A binder for this site on a bacterial DUF370 domain-containing protein faces a mixed chemical problem. Aromatic and aliphatic side chains on helices and strands lie among charged residues and polar loops, so covering the greasy surface also means finding partners for polar groups that lose their water.

Target sequence: MFLHIGGDYMVFTKDIVAIIDMERSTVSQDTRNFLKTSEEEGFIVNVDENELPKSIIITQGKYSNKVYLSPISTTTLYKRFMKKE

Starting antibody Fv: VH: DVQLQESGPSLVKPSQTLSLTCSVTGDSIAGKLWSWIRKFPGNRLEYMGFVLAGDLTSYNPSLKSRISITRDTSKNQYYLDLNSVTTEDTATYYCANTYNGYWGQGTLVTVSA VL: DIVLTQSPATLSVTPGNSVSLSCRASQSVESGLHWYQQKSHESPRLLIKYASTLESGIPSRFSGSGSGTDFTLSINSVETEDFGMYFCQQLNSLYFTFGGGTKLEIK

Modelled complex:
């Protein structure tokens, strides 16, 4: 099953390890360092470069191990993610 | 069939560095998130941090100045270094991929003069 | 920092009865909360992902509910193998914290 995370991007829900809020949390130095290292190593996918990111989606899977910056809020992502209950 | 095994010293002196190795068999560590977690006397769990693809790390803020988590994908191992230990660091240390439910057996490390 | 408060610290129950364990977050974690079981001398075992999704191989007597700040793990008809520690864990920030745990013991 896939989760739409903005633009043309879809991720397998099984591959999602964490959905991190960027709106309500103060962006810490640890978060900035994590994102900087991710970008330097080519593991960041910025879903929409024209929008400020609202969430970070960490994936781990056989074919996907990327960190996604999404303009979609964690509230909306969780609503989509949990909808198929 | 994924298995994790912690190895390292069971006794460390105060002020020294605690160094542990997690050896992983049955899967490559390259594409997954690998954690260190410890259980104190009294059964409290503490998430210490993780390492991910690209050597990305995240550390518990209470440990940030003392902790390092690294990996060697060619050996299929990842590591914990905890500097400047005190007796309060005495705990059972686990390596884990918690999202997939893979845990090592745990290794008791005692910090004592 | 997100603090998870579990209550009660200890819960005594007679096998066959049902129980509920509480986890409260200091700020909303949405549904980014997992539940673990740890029996004596064993490694933790993942029970529930994302507040309510039962992990493969976990008995259906376990269930989870809640979102935001208040979460519940329910065990319907407790069995003797269920005694041990239960922990919640949040994944809504970059370092994933655990709650303090609830000990489930025989009454």
């Amino acid at each position: 099953m896939f989760l739409h995370i903005g633009g043309d991007y879809m991720v397998f829900t099984k591959d999602i390890v964490a959905i991190i809020d960027m709106e309500r949390s103060t962006v810490s130095q640890d978060t900035r360092n994590f994102l900087k290292t991710s970008e330097e190593e080519g593991f960041i996918v910025n879903v929409d470069e024209n929008e400020l990111p609202k969430s970070i989606i960490i994936t781990q899977g056989k074919y996907s191990n990327k960190v996604y910056l999404s303009p979609i809020s964690t509230t909306t992502l969780y609503k989509r993610f949990m909808k198929k209950e | 069939d994924v298995q994790l095994q912690e190895s390292g010293p069971s006794l460390v002196k105060p002020s020294q560095t605690l160094s542990l190795t997690c050896s992983v068999t049955g899967d490559s560590i390259a594409g997954k998130l690998w954690s260190w977690i410890r259980k104190f006397p009294g059964n409290r769990l503490e998430y210490m941090g993780f390492v991910l693809a690209g050597d990305l790390t995240s550390y518990n803020p209470s440990l940030k100045s003392r902790i390092s988590i690294t990996r060697d994908t060619s050996k299929n191992q990842y590591y914990l270094d905890l500097n400047s230990v005190t007796t309060e660091d005495t705990a059972t240390y686990y390596c884990a991929n918690t999202y997939n439910g893979y845990w090592g057996q745990g290794t008791l490390v005692t910090v004592s003069a | 920092d997100i603090v998870l408060t579990q209550s009660p610290a200890t819960l005594s129950v007679t096998p066959g009865n049902s129980v509920s364990l509480s986890c409260r977050a200091s700020q909303s974690v949405e549904s980014g909360l997992h539940w673990y079981q740890q029996k004596s001398h064993e490694s933790p075992r993942l029970l529930i992902k994302y507040a309510s999704t039962l992990e493969s191989g976990i008995p259906s007597r376990f269930s989870g509910s809640g979102s935001g700040t208040d979460f519940t793990l329910s065990i319907n008809s407790v069995e003797t193998e269920d005694f041990g520690m239960y922990f919640c864990q949040q994944l809504n920030s970059l370092y994933f914290t655990f709650g303090g745990g609830t000990k489930l013991e025989i009454k």

All structures and outcomes here come from computer prediction, not laboratory measurement. H: and L: mark the antibody's heavy and light chains, unprefixed residues belong to the target, and numbering is sequential along each chain.

What does H:Asn97→Gly do in CDR-H3? It is predicted to be harmless, though no improvement, and the starting sequence remains the working design. The asparagine hydrogen-bonds to Gln60, whereas glycine makes no lasting contact, and H:Tyr99 also loses its bond to the Ile16 backbone. These bonds seem dispensable in this setting.

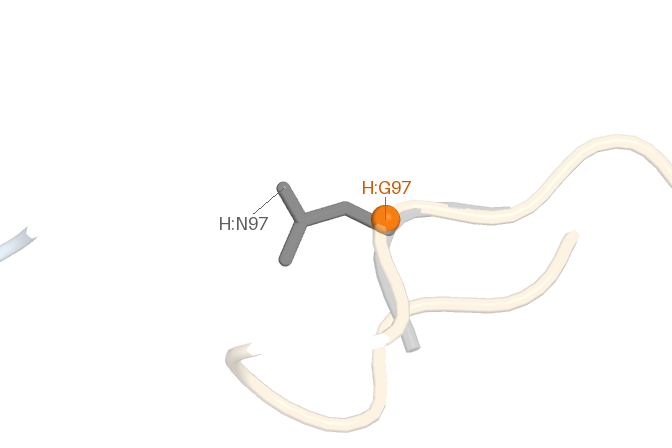
H:Asn97→Gly is shown with the old binder overlaid on the new pose, old side chain gray and new orange; target residues, blue in close-ups, are too distant to appear. In every panel, a dashed line is a polar contact in that particular model; a bond that most other predictions lack is treated as absent in the text.

How do L:Thr53→Ile and L:Leu91→Val fare together? They give a better predicted binder, and both enter the working design. In CDR-L2, threonine has no consistent partner, but isoleucine rests against Phe81. In CDR-L3, leucine's packing on Ala18 gives way to valine's glancing contacts from Val17 to Ile20. L:Glu30 also gains a hydrogen bond to Thr74 and stops packing against Thr75. Covering an aromatic ring with a nonpolar side chain plausibly helps, but neither change is tested alone.

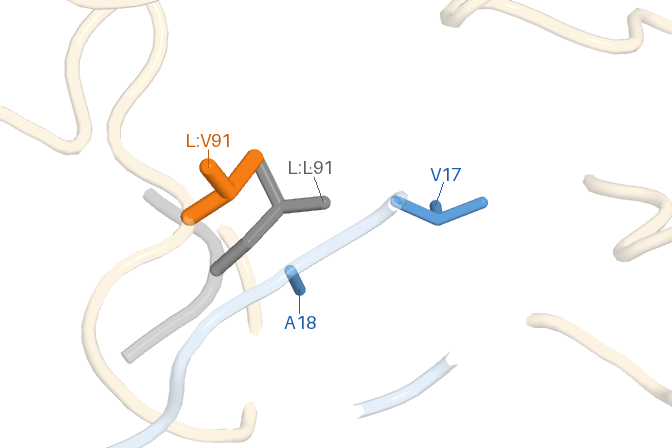
L:Leu91→Val is shown beside target Val17 and Ala18.

What follows from H:Tyr99→His with L:Ser93→Met? The pair outperforms the working design in silico and is carried forward. Histidine gives up tyrosine's packing on Ile16 and Val17, but keeps the hydrogen bond to the Ile16 backbone and adds one to the Lys14 backbone. In CDR-L3, serine only brushes Ile20, while methionine lies against Ser25, and L:Phe96 now reaches Val17. The gain could come from backbone recognition, added packing or both.

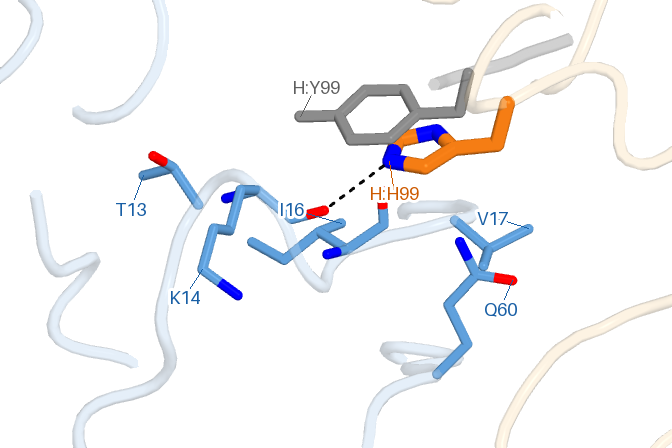
H:Tyr99→His appears with target Thr13, Lys14, Ile16, Val17 and Gln60.

What happens with H:Gly31→Asp in CDR-H1? The predicted effect is negative, so glycine stays. Aspartate preserves the backbone-to-backbone hydrogen bond with Gly61 and adds packing on Gly61 and Lys62. Other contacts appear too, but L:Met93 leaves Ser25 and L:Phe96 leaves Val17. A side chain this close to the target loop may disturb the fit farther away.

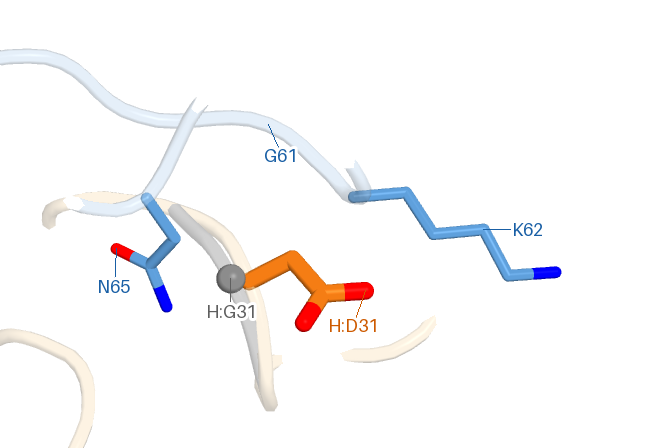
H:Gly31→Asp is drawn with target Gly61, Lys62 and Asn65.

How does CDR-H3 respond to H:Asn97→Tyr plus H:Asn100→Lys? The result is a far poorer predicted binder and is set aside. Both asparagines hydrogen-bond to Gln60; afterward, tyrosine merely grazes Gln60 and lysine grazes Lys14. H:Lys32 also loses its packing on Gln60. Small amides probably suit the glutamine's donor and acceptor groups better than these larger residues do, although the trial cannot divide the blame.

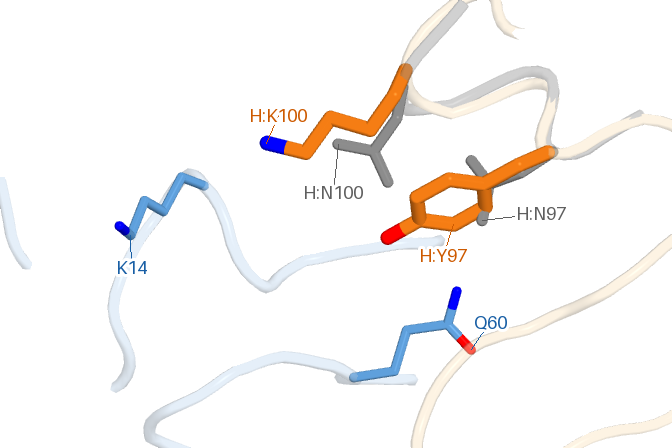
H:Asn97→Tyr and H:Asn100→Lys are shown with target Lys14 and Gln60.

What comes of combining H:Gly31→Asn and L:Ser31→Lys? They are predicted to destabilize the complex greatly, and neither is kept. Asparagine retains the Gly61 backbone bond, packs against Gly61 and Lys62, and hydrogen-bonds to Asn65. In CDR-L1, serine touches both Tyr78 and Met82, but lysine holds only Tyr78. The L:Met93 and L:Phe96 contacts with Ser25 and Val17 vanish again. Crowding at the loop or a long cation beside the hydrophobic helix face could each contribute.

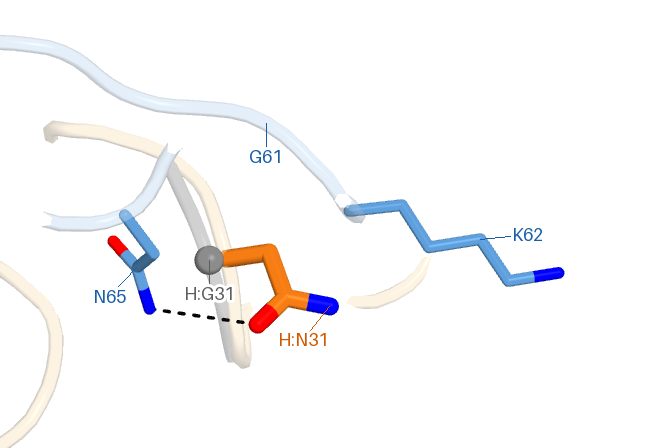
H:Gly31→Asn appears beside target Gly61, Lys62 and Asn65.

What is the effect of H:Leu56→Asn with H:Tyr59→Arg in CDR-H2? The predicted effect is about neutral, leaving the working design unchanged. Leucine covers Phe34, Thr37, Ser38 and Phe43, while asparagine finds no regular partner. Arginine replaces a backbone hydrogen bond to Asp30 with a salt bridge, and H:Arg71 pairs with Glu41. These charge pairs, with new packing by H:Leu52 and H:Ala53, may offset the loss of leucine's contacts and several hydrogen bonds.

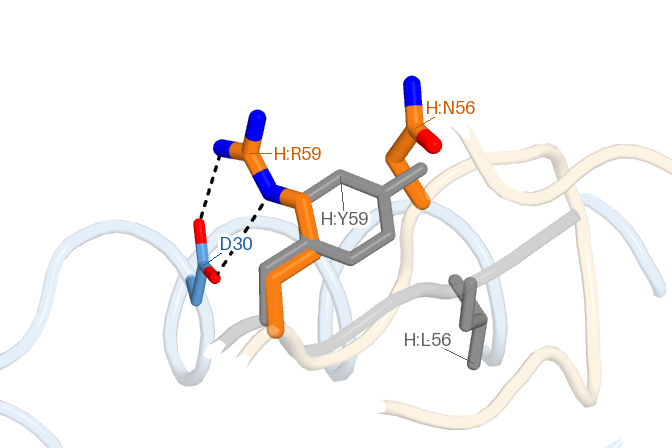
H:Leu56→Asn and H:Tyr59→Arg are shown with target Asp30, the old binder overlaid on the new pose.

How does H:Leu52→Thr fare in the same loop? It underperforms badly in silico and is dropped. Leucine only skims Phe34, Ile58, Thr59, Gln60 and Asn65, and threonine keeps no stable contact at all. H:Gly31 also loses its Gly61 bond, and H:Leu56 leaves Phe43. Light as its contacts are, leucine may fill a space that the shorter, more polar threonine cannot.

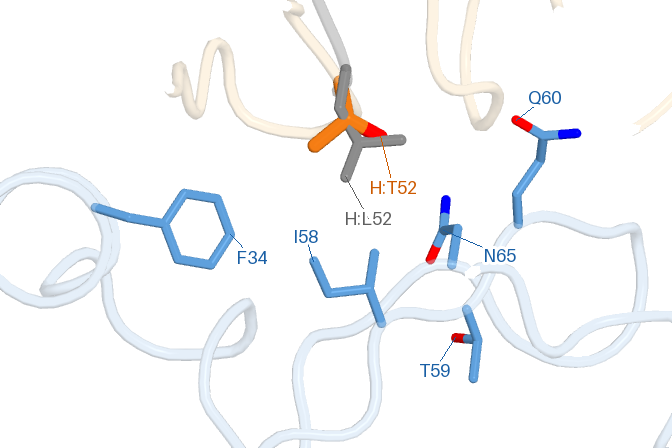
H:Leu52→Thr is drawn among target Phe34, Ile58, Thr59, Gln60 and Asn65.

What do two aromatic changes, H:Ala53→Tyr and L:Gly32→Tyr, bring? They are predicted to be very harmful and are not retained. The heavy-chain tyrosine keeps alanine's Phe43 contact, adds Thr59, Gln60 and Asn65, and bonds to the Thr59 and Lys66 backbones. Where glycine hardly meets Tyr78, the light-chain tyrosine presses on Ile19, Thr74 and Tyr78 and bonds to the Thr74 backbone. However, the bonds from H:Asn97 to Gln60 and from L:Tyr50 to Ile16 break, and L:Glu30 approaches the like-charged Asp21. The added bulk seems to gain contacts at the expense of established ones.

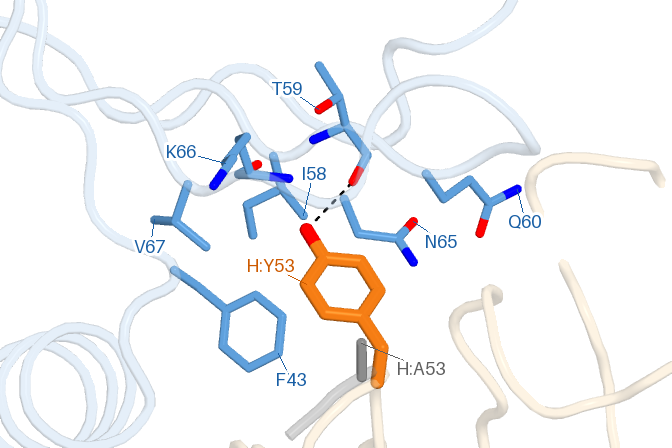
H:Ala53→Tyr appears with target residues including Phe43, Thr59, Gln60, Asn65 and Lys66.

What does H:Phe50→Val do in CDR-H2? Its predicted effect is strongly negative, so phenylalanine stays. The ring lies against Phe34, whereas valine has no persistent contact. The pose shifts, creating contacts with Phe43, Ile44 and Ile58 but taking H:Leu56 off Thr37 and Ser38 and breaking the Gly61 backbone bond. The aromatic pair probably helps to position the antibody.

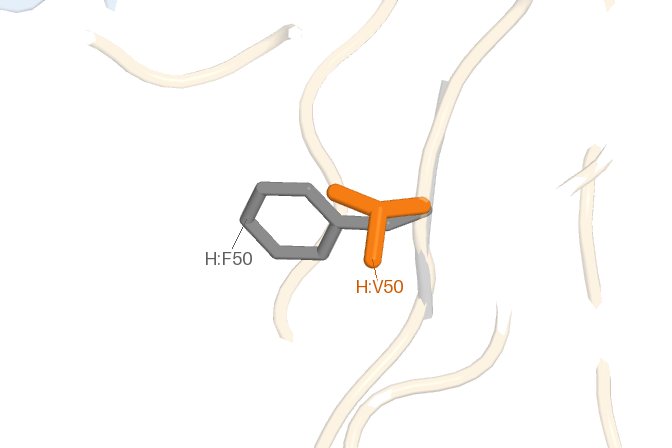
H:Phe50→Val is shown with the old binder overlaid on the new pose and no target residue near enough to draw.

What results from L:Ser31→Asp together with L:Leu94→Met? This is a much poorer predicted binder, and both changes are discarded. In the working design, serine sits against Tyr78 and Met82, and the CDR-L3 leucine against Ile20 and Phe34. The variant cannot be placed reliably on the target, so its contacts cannot explain the result.

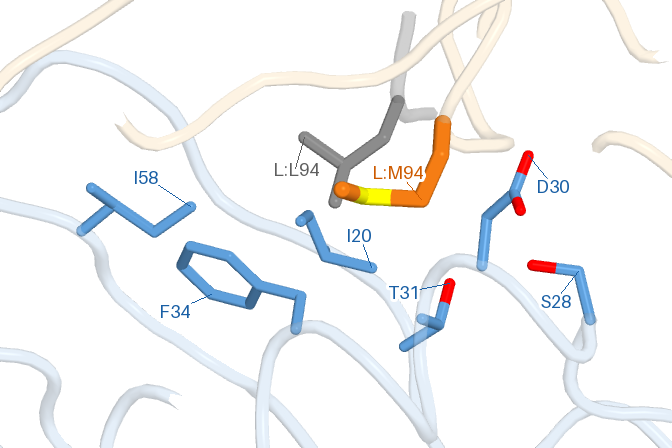
L:Leu94→Met is drawn with target residues including Ile20, Thr31, Phe34 and Ile58.

How do L:Glu30→Lys and L:Leu94→Val perform? They underperform by a wide margin in silico and are left behind. The CDR-L1 glutamate hydrogen-bonds to Thr74 and to both the side chain and backbone of Thr75. Lysine keeps a Thr74 bond and the packing on Tyr78, and forms a salt bridge with Asp21, but loses Thr75. Valine retains leucine's Ile20 and Phe34 contacts and adds Asp30 and Thr31, while H:Ser58 and L:Asn92 lose bonds to Asp30 and Arg24. One salt bridge apparently cannot repay these losses, whichever change causes them.

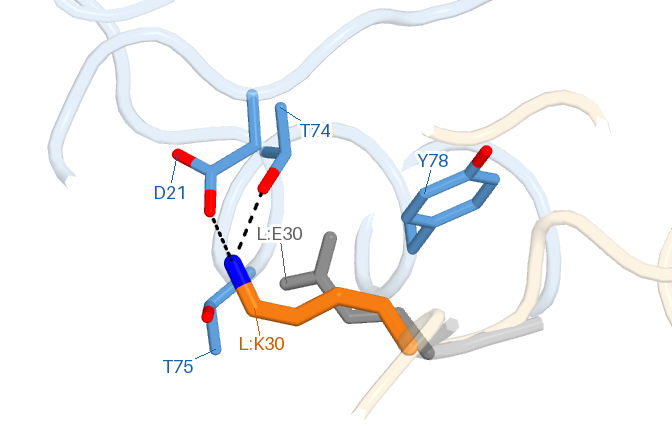
L:Glu30→Lys appears with target Asp21, Thr74, Thr75 and Tyr78.

What about L:Gly32→Asp alone in CDR-L1? It is predicted to destabilize the complex severely, and glycine remains. Glycine makes only faint contact with Tyr78, and the variant yields no trustworthy pose to compare. One possibility is that the space near Ile19 and Tyr78 is too tight and nonpolar for a carboxylate; limited room would also fit the earlier tyrosine trial.

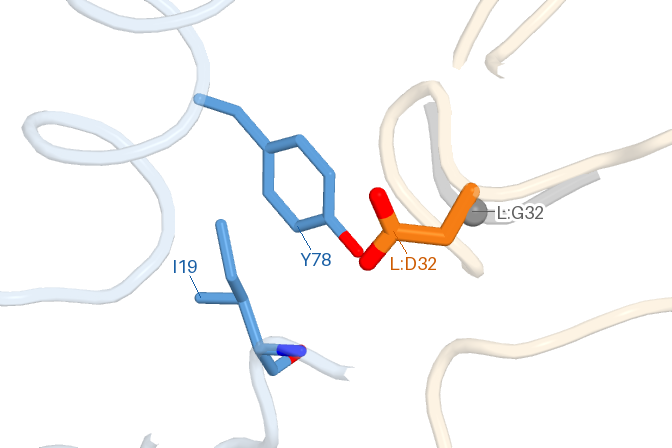
L:Gly32→Asp is shown near target Ile19 and Tyr78, the variant overlaid on the earlier design's pose.

What does H:Leu56→Gln do in CDR-H2? It is predicted to be helpful and joins the working design. Glutamine lets go of Phe43 but preserves leucine's packing on Phe34, Thr37 and Ser38, and adds a hydrogen bond to Ser38. H:Leu52 also settles against Phe34. Glutamine's extra methylene may let it lie along the helix and reach the hydroxyl, where the shorter asparagine tried earlier holds no contact.

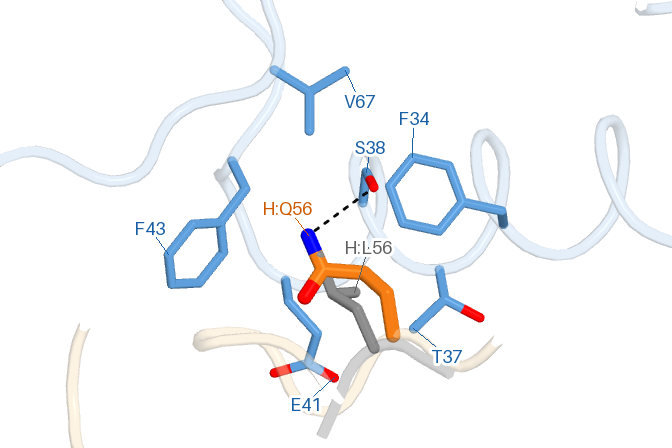
H:Leu56→Gln is drawn with target Phe34, Thr37, Ser38, Glu41, Phe43 and Val67.

How does H:Gly31→Asn behave by itself? It gives a poorer predicted binder and is not adopted. The Gly61 backbone bond persists, joined by packing on Gly61 and a hydrogen bond to Asn65, so the contacts do not explain the decline. Since aspartate also underperforms here, the loop may depend on glycine's small size or backbone freedom.

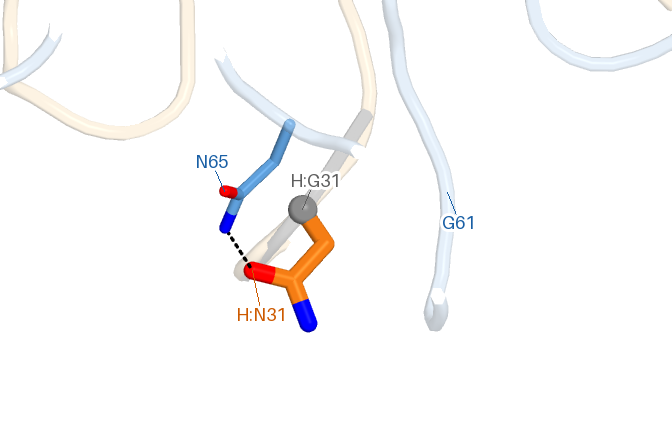
H:Gly31→Asn is shown next to target Gly61 and Asn65.

What happens when H:Asn97→Gln lengthens a CDR-H3 amide? The change is predicted to be harmful, so asparagine stays. Both amides hydrogen-bond to Gln60, but their neighbors rearrange. H:His99 trades its bonds to the Lys14 and Ile16 backbones for one to Gln60, and H:Leu33 loses its backbone bond to Gln60 while gaining contact with Val17. With glycine tolerated earlier and tyrosine part of a harmful pair, excess size seems to matter more here than the bond itself.

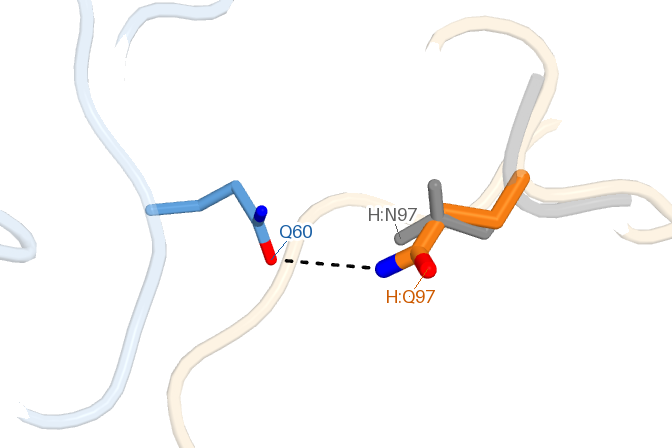
H:Asn97→Gln appears with target Gln60.

The best design overall carries H:Leu56→Gln, H:Tyr99→His, L:Thr53→Ile, L:Leu91→Val and L:Ser93→Met. It is a far better predicted binder than the start, with a confidently modelled interface.

Final sequence: VH: DVQLQESGPSLVKPSQTLSLTCSVTGDSIAGKLWSWIRKFPGNRLEYMGFVLAGDQTSYNPSLKSRISITRDTSKNQYYLDLNSVTTEDTATYYCANTHNGYWGQGTLVTVSA VL: DIVLTQSPATLSVTPGNSVSLSCRASQSVESGLHWYQQKSHESPRLLIKYASILESGIPSRFSGSGSGTDFTLSINSVETEDFGMYFCQQVNMLYFTFGGGTKLEIK

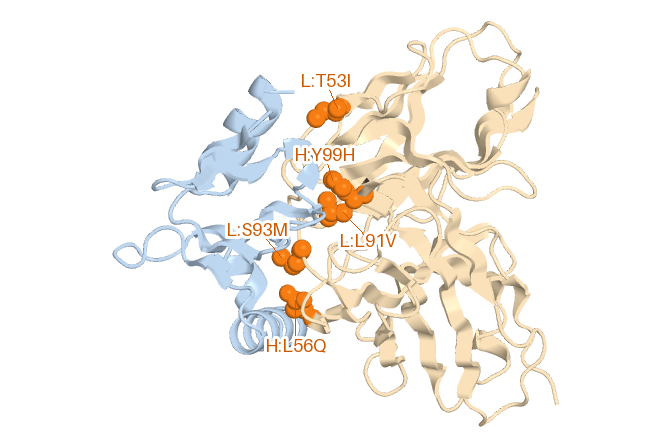
The whole final complex shows the target in pale blue, the binder in pale orange and the side chains that differ from the start as orange spheres.

For this target, the predictions favor nonpolar cover around Phe34: an aromatic ring at H:Phe50, leucine's reach at H:Leu52, and a side chain at H:Gln56 that both packs and hydrogen-bonds to Ser38. L:Leu94 adjoins this patch, though it is only changed in pairs. On the helix bearing Tyr78, the favored design uses L:Glu30 as a hydrogen-bond acceptor for Thr74 and Thr75, a small L:Ser31, and L:Tyr50 against Tyr78 and Phe81. Around Gln60, it keeps the short amides H:Asn97 and H:Asn100.

Two further choices are supported only as pairs. One is the aliphatic L:Ile53, which ends up against Met82 and Glu85, with the compact L:Val91. The other is H:His99, bonding to the Lys14 and Ile16 backbones, with L:Met93, which finally rests on Arg24.

The predictions argue against replacing H:Gly31 or L:Gly32, enlarging H:Asn97 or shrinking H:Phe50 or H:Leu52, and every trial that puts a new charge into CDR-L1 underperforms heavily. Extra contacts alone do not ensure better predicted binding, so each is best weighed against what it displaces.